Designing a minibinder against ribonuclease VapC

A phenylalanine on a helix of ribonuclease VapC, the target, offers its ring to a cluster of hydrophobic side chains from an 80-residue minibinder. Every structure and binding effect described here is computed by a predictive model, not measured.

Target sequence: MAVFDTSAVLAILLGEPGGDTAAAQLIDSLVSTVNVIEVLTRLVDGGATVSKAEAFFLQLGLQVVDLDHHQAIDAAGLRAATRHRGLSLGDRACLALARREGLPVLTADRQWEGLDVGVDIRQIR

Starting binder sequence: ARDFDDDAAFRRIFRLLDRLLRVVEESPDDEFLARMFRRMLRFFYRRFSSSPDSEEHRRFFRRLLRRLRRIERRRRRRRR

Backbone model:
Amino acid sequence: MAVFDTSAVLAILLGEPGGDTAAAQLIDSLVSTVNVIEVLTRLVDGGATVSKAEAFFLQLGLQVVDLDHHQAIDAAGLRAATRHRGLSLGDRACLALARREGLPVLTADRQWEGLDVGVDIRQIR
Amino acid sequence: ARDFDDDAAFRRIFRLLDRLLRVVEESPDDEFLARMFRRMLRFFYRRFSSSPDSEEHRRFFRRLLRRLRRIERRRRRRRR
Repeated sequence: MAVFDTSAVLAILLGEPGGDTAAAQLIDSLVSTVNVIEVLTRLVDGGATVSKAEAFFLQLGLQVVDLDHHQAIDAAGLRAATRHRGLSLGDRACLALARREGLPVLTADRQWEGLDVGVDIRQIR
Repeated sequence: ARDFDDDAAFRRIFRLLDRLLRVVEESPDDEFLARMFRRMLRFFYRRFSSSPDSEEHRRFFRRLLRRLRRIERRRRRRRR
């Protein structure tokens, strides 16, 4: 029902404020492979092996969607509208997936507030 | 509507926590996974244990906590 950005996934996995709101939206929801890199990297930096980080992440049941060529072009095109808020490559990949699917995005990052990028942006906290 | 939403949300969260704890149980020496799971457990316990009808929820969380404590005790013994 939604596309999760990295912060929304981590709010669940790290027990942060809004993790309960994000967890309620897990069914039939998507995540870009670019954001999976960021999630797994955060867990590895905390001390997990990559295989155990993946095992933990997979229990969320999110549909992982590869970044394809058209999404890459769209994410590049989002640079001008998002640079002033400091949105990363992964953030723009997340928005590109949401635009392609016509789905809202879940995020904990307040820098996304008020962005006019054709996506329903929903804060989890 | 709030009580109705809480029970459905609790059941989903409990099933998620049960799956995650099985991953932790399969890797008992992984201190990071156990710490992460304990943090998740504490967070969701607070979320679902404050309602008037939450004793059933508290019992389920206590079962998860006992399983986690068993893992942590085994790890400490192996490290000695």

That phenylalanine is F56. The binder's first helix runs past it and target Q59, while its second helix stretches from target G47 to target D20. Each step mutates the running best, initially the starting design.

1. Problem: What do E26→W, R39→I and F44→Y do together? Binder E26, in helix 1, grazes target K52. In helix 2, R39 hydrogen-bonds to the backbone of target L14, and F44 rests on target G19 and D20. Solution: The predicted effect is negative, so the starting design stays. W26 finds no lasting partner, and I39 cannot make the hydrogen bond. Y44 keeps its contacts, but binder S27 loses its bond to K52, F37 leaves F56 and F43 leaves G19. The cost may be shared among these losses.

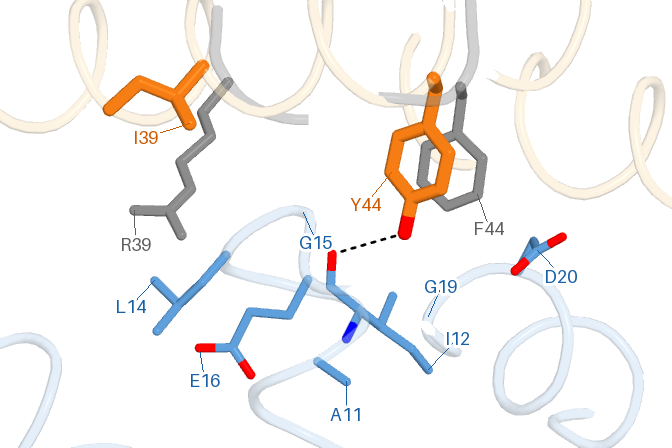
Binder F44→Y and R39→I are shown with old side chains in gray, new ones in orange, and target residues including L14, G19 and D20 in blue. Dashes in these pictures mark polar contacts in a single prediction; a bond that most other predictions lack is treated as absent in the text.

2. Problem: In helix 2, binder F32 lies against target G46, G47 and A48, and M36 against target L13, L14, L43 and F56. How do F32→Y and M36→I fare? Solution: They are predicted to improve binding, and both enter the running best. Y32 covers target L43, G46 and G47, I36 keeps L14 and F56, and binder L33 gains target A48. The helix may seat more snugly, though neither mutation can be credited alone.

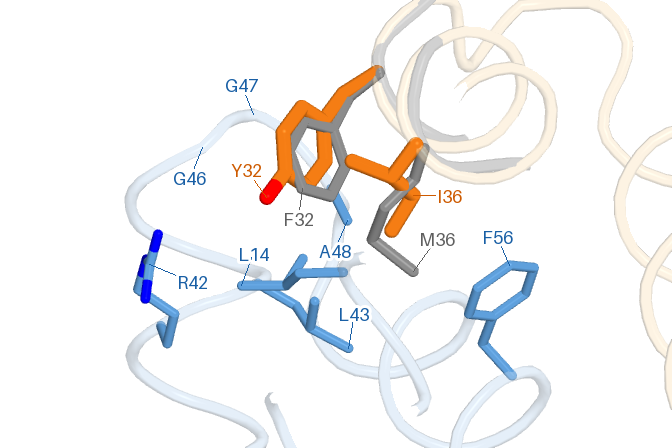
Binder F32→Y and M36→I appear beside target L14, L43, G46, G47 and F56.

3. Problem: What follows from L16→E, S27→V and I36→V? Binder L16, in helix 1, touches target Q59 and L60, loop residue S27 hydrogen-bonds to target K52, and I36 meets target L14 and F56. Solution: The modelled interaction gets much weaker, and the mutations are dropped. No reliable arrangement of the complex emerges. Putting a charge against L60 is a plausible cause, as is removing the serine hydroxyl or trimming I36.

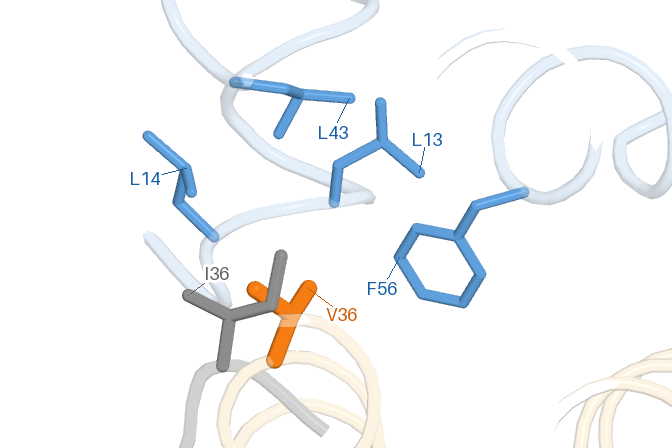
Binder I36→V is shown with target L13, L14, L43 and F56.

4. Problem: In helix 1, binder R12 brushes target I27 and R19 hydrogen-bonds to the backbone of target Q59. M40, in helix 2, contacts target L13 and F56. What about R12→A, R19→V and M40→K? Solution: This set is computed to be strongly unfavorable and is discarded. The binder cannot be placed with confidence. Lysine probably suits those hydrophobic neighbors poorly, and valine cannot replace the arginine's bond.

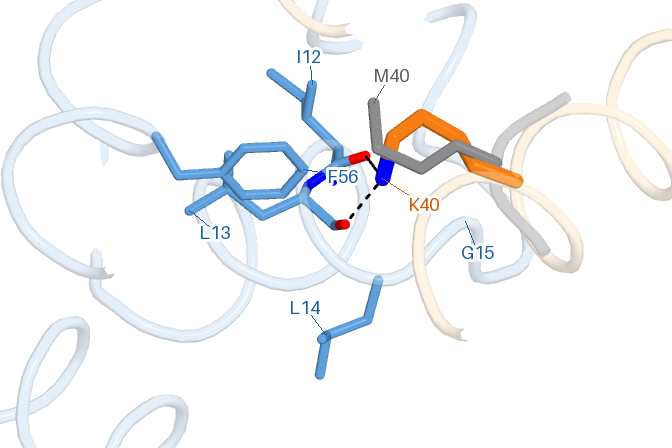
Binder M40→K appears with target I12, L13, L14 and F56.

5. Problem: Binder D3 and F4, early in helix 1, have no stable target contact. What do D3→G and F4→V do? Solution: Predicted binding is essentially unchanged, and the running best stands. The new residues also make no lasting contact, which likely explains the indifference.

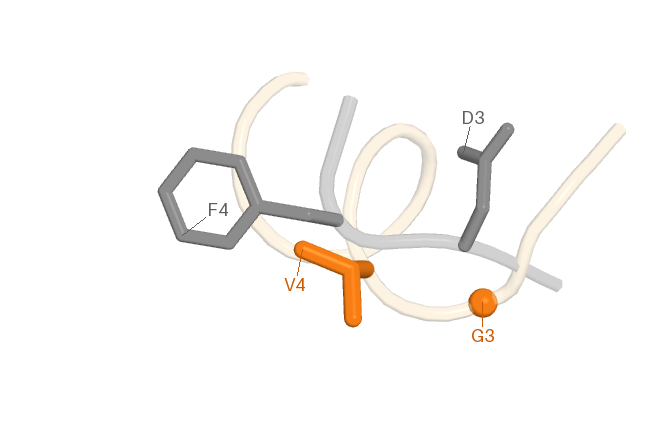
Binder D3→G and F4→V are shown with no target residue close enough to draw.

6. Problem: How do R12→V, E26→Q and L33→Q turn out? Binder R12 and E26 skim target I27 and K52 respectively, while L33, in helix 2, sits against target A48, K52 and F56. Solution: The predicted effect is strongly negative, and none is kept. V12 grazes target A23 and I27, and Q26 loses touch. Q33 bonds to the K52 backbone and still meets F56, but leaves A48. Despite some gains elsewhere, binder Y32, I36 and M40 lose target L43, L14 and F56 respectively. The new bond may not repay the cost of burying a polar amide.

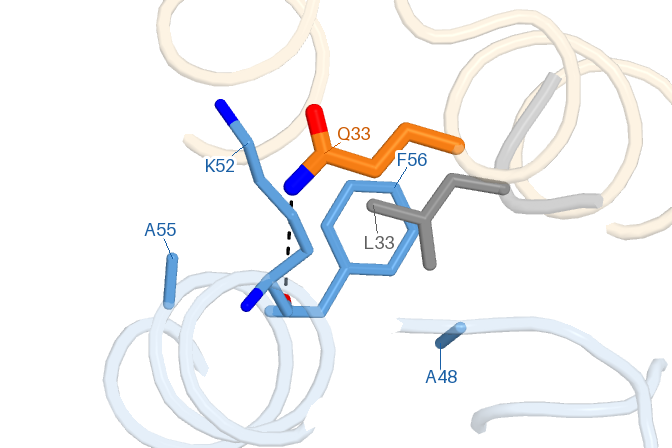
Binder L33→Q is drawn with target A48, K52, A55 and F56.

7. Problem: Binder F14, in helix 1, has no steady target partner, whereas F44 covers target G19 and D20. What comes of F14→M and F44→L? Solution: The pair is predicted to impair binding and is set aside. M14 stays out of contact, L44 only grazes D20, and binder F43 loses G19. A flat ring probably covers the glycine better than leucine does, although M14 could affect the binder's fold.

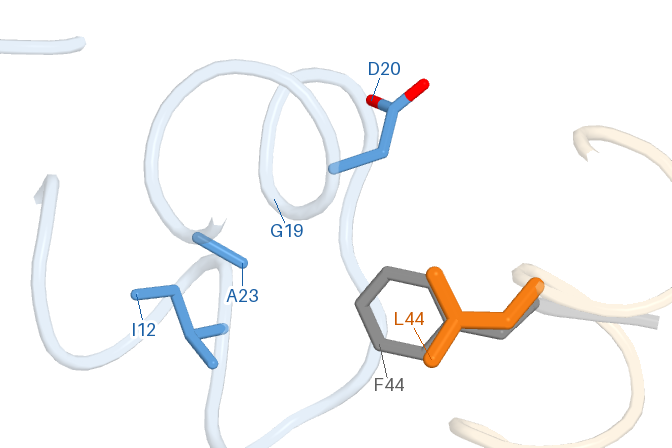
Binder F44→L appears near target G19, D20 and A23.

8. Problem: What happens with L20→I, Y32→F and L33→E? Binder L20, in helix 1, contacts target F56 and Q59. Y32 meets target L43, G46 and G47, and L33 meets target A48, K52 and F56. Solution: The modelled interaction gets far weaker, so the running best remains. I20 keeps the same partners and F32 resumes its original ones. E33 loses A48, and binder V23, S27 and I36 also shed contacts. As in step 6, a polar group beside F56 is the likeliest culprit.

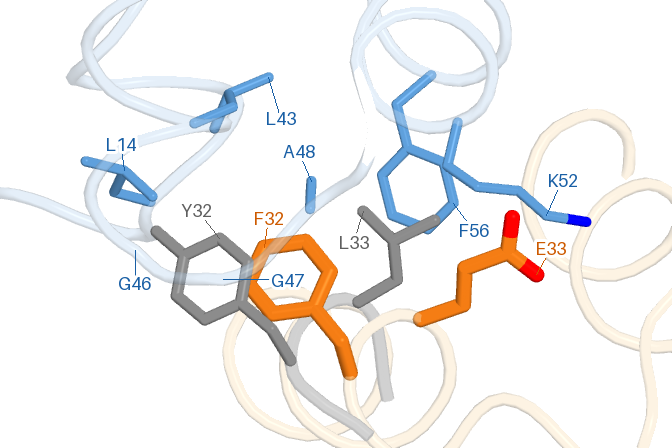
Binder Y32→F and L33→E are shown with target L43, G47, A48, K52 and F56.

9. Problem: In the binder's loop, S27 hydrogen-bonds to target K52, and D30 lightly touches target G47, A48, T49 and K52. What is the effect of S27→Y and D30→Q? Solution: It is computed to be roughly neutral, and neither is adopted. Y27 leans on K52 without the bond, while Q30 contacts K52 and bonds to the T49 backbone. Gain and loss may cancel.

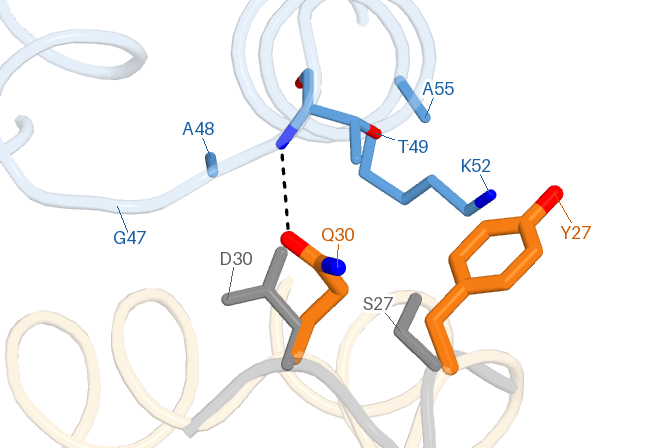
Binder S27→Y and D30→Q appear alongside target T49 and K52.

10. Problem: How do L20→M and F44→Y compare with the running best? Binder L20 touches target F56 and Q59, and F44 touches target G19 and D20. Solution: They are computed to be unfavorable and are left behind. M20 additionally reaches target L60 and Y44 holds its contacts, but binder L33 loses target A48 and binder F43 loses G19 and D20. The echo of step 1 suggests that the added hydroxyl disturbs the neighboring ring.

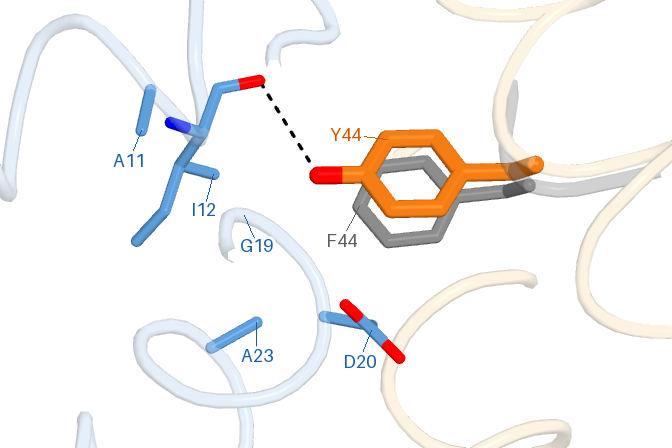
Binder F44→Y is drawn beside target I12, G19, D20 and A23.

11. Problem: Binder R19 bonds to the target Q59 backbone, Y32 lies on target L43, G46 and G47, and F37, in helix 2, touches target F56. What do R19→W, Y32→H and F37→Y bring? Solution: They are predicted to impair binding severely and are rejected. With no trustworthy model of the complex, contacts cannot explain why. Losing the arginine's bond and adding polarity near hydrophobic surfaces are both possibilities.

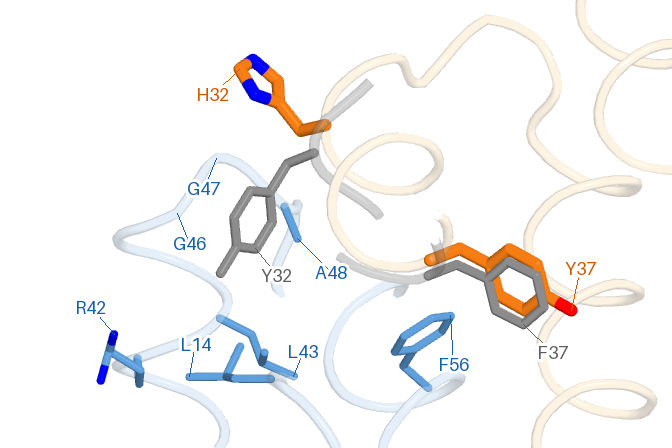
Binder Y32→H and F37→Y are shown with target L43, G46, G47 and F56.

12. Problem: What results from D30→E, M40→A and F43→Y? Binder D30 skims the target around T49, M40 contacts target L13 and F56, and F43, in helix 2, lies along target G15, E16, P17, G19 and D20. Solution: The modelled interaction gets stronger, and all three join the running best. E30 hydrogen-bonds to the backbone and side chain of T49 and rests against target K52. Y43 keeps the ring's contacts and adds bonds to D20 and the target G18 backbone. A40 makes only glancing contact, while binder F44 gains target A23. Glutamate's reach and tyrosine's hydroxyl plausibly help, though no mutation is isolated.

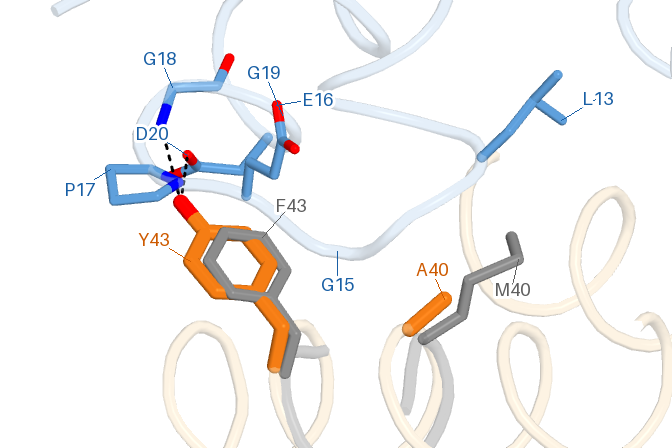
Binder F43→Y and M40→A appear with target L13 and the stretch from G15 to D20.

13. Problem: Binder V23, in helix 1, fits against target A55, F56 and Q59, and F37 also meets F56. Where do V23→Y and F37→Y lead? Solution: The predicted effect is negative, and both are dropped. Y23 trades Q59 for target K52, Y37 scarcely reaches F56, and binder E30 loses its packing and backbone bond with target T49. Contacts appear at target I12, D20 and A23, but extra bulk around F56 may shift the binder's loop.

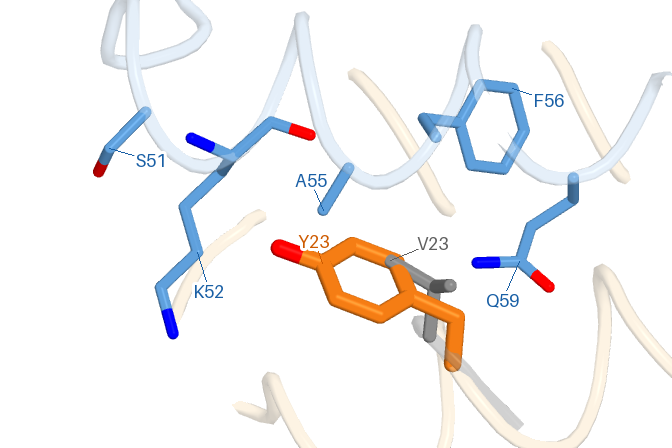
Binder V23→Y is shown with target K52, A55, F56 and Q59.

14. Problem: What do R2→E, D3→G and R42→E do? Binder R2 and D3, near the N terminus, and binder R42, in helix 2, all lack stable target contacts. Solution: The modelled interaction stays about as strong, and the running best is retained. The replacements remain out of contact, though binder F44 picks up target I12. Charge at these positions seems to matter little.

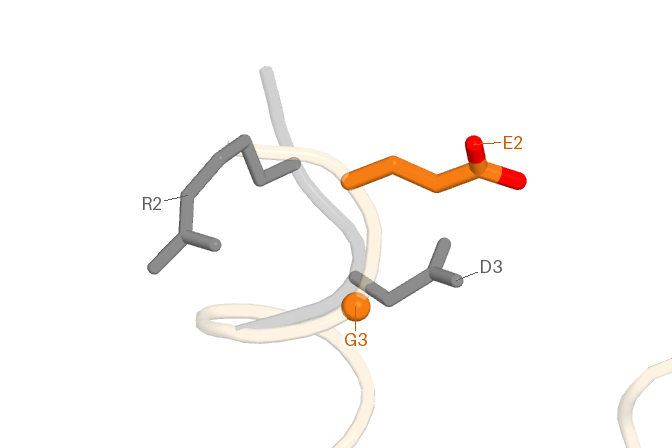
Binder R2→E and D3→G appear with no target residue near enough to draw.

15. Problem: In helix 1, binder R12 grazes target I27 and I13 grazes target A23, while loop residue S27 now simply rests on target K52. How do R12→Y, I13→L and S27→N fare? Solution: The predicted effect is about neutral, so none carries forward. Y12 settles on target L26 and I27, L13 loses touch, and N27 hydrogen-bonds to K52. Binder F44 and F48 gain target I12 and D20 respectively. The contacts do not explain why these additions bring no benefit.

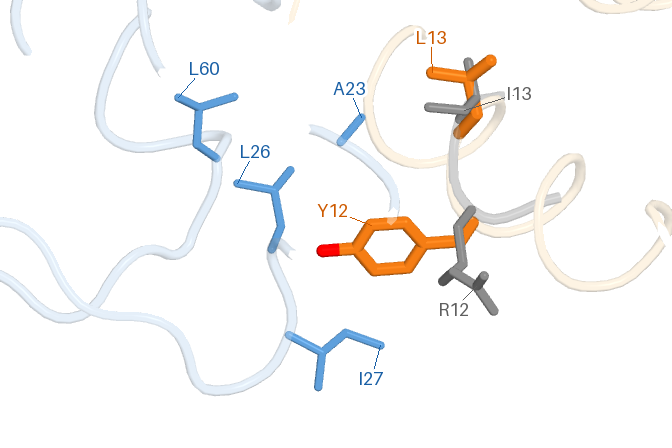
Binder R12→Y and I13→L are drawn near target A23, L26 and I27.

16. Problem: Binder S27 touches target K52, Y32 covers target L43, G46 and G47, and F44 covers target G19, D20 and A23. What follows from S27→W, Y32→L and F44→G? Solution: The combination is computed to be highly unfavorable and is not kept. No dependable binding geometry is found. Removing rings at both ends of the helix 2 contact surface probably costs packing, and glycine may also loosen the helix.

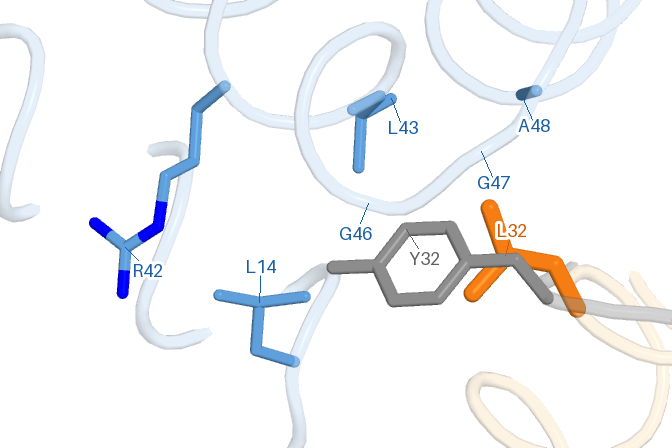
Binder Y32→L is shown with target L43, G46, G47 and A48.

The best design overall comes from step 12. It carries D30→E, F32→Y, M36→I, M40→A and F43→Y, has a confidently modelled interface, and is predicted to bind far better than the start.

Final binder sequence: ARDFDDDAAFRRIFRLLDRLLRVVEESPDEEYLARIFRRALRYFYRRFSSSPDSEEHRRFFRRLLRRLRRIERRRRRRRR

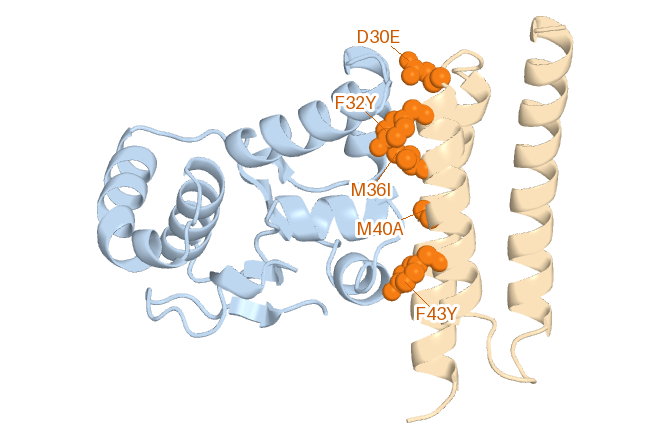
The whole final complex is shown with the target in pale blue, the binder in pale orange and side chains that differ from the start as orange spheres.

Because mutations always come in groups here, lessons about single positions are inferences. The predictions favor a hydrophobic cluster around target F56, built from binder L20, V23, L33, I36 and F37. Beside it, binder L16 covers target L60 and R19 bonds to the target Q59 backbone, while a small alanine suffices at binder position 40.

Over the target's glycine-rich patches, the predictions favor aromatic rings: tyrosine at binder positions 32 and 43, and phenylalanine at 44. Polar groups fit at the edges, where binder E30 bonds to target T49, Y43 bonds to target G18 and D20, and R47 forms a salt bridge with D20.

The changes to avoid in the binder, judging by the sets predicted to impair binding, are polar or charged residues at 33, charge at 16 or 40, tyrosine at 23 or 37, loss of R19, and replacement of F44.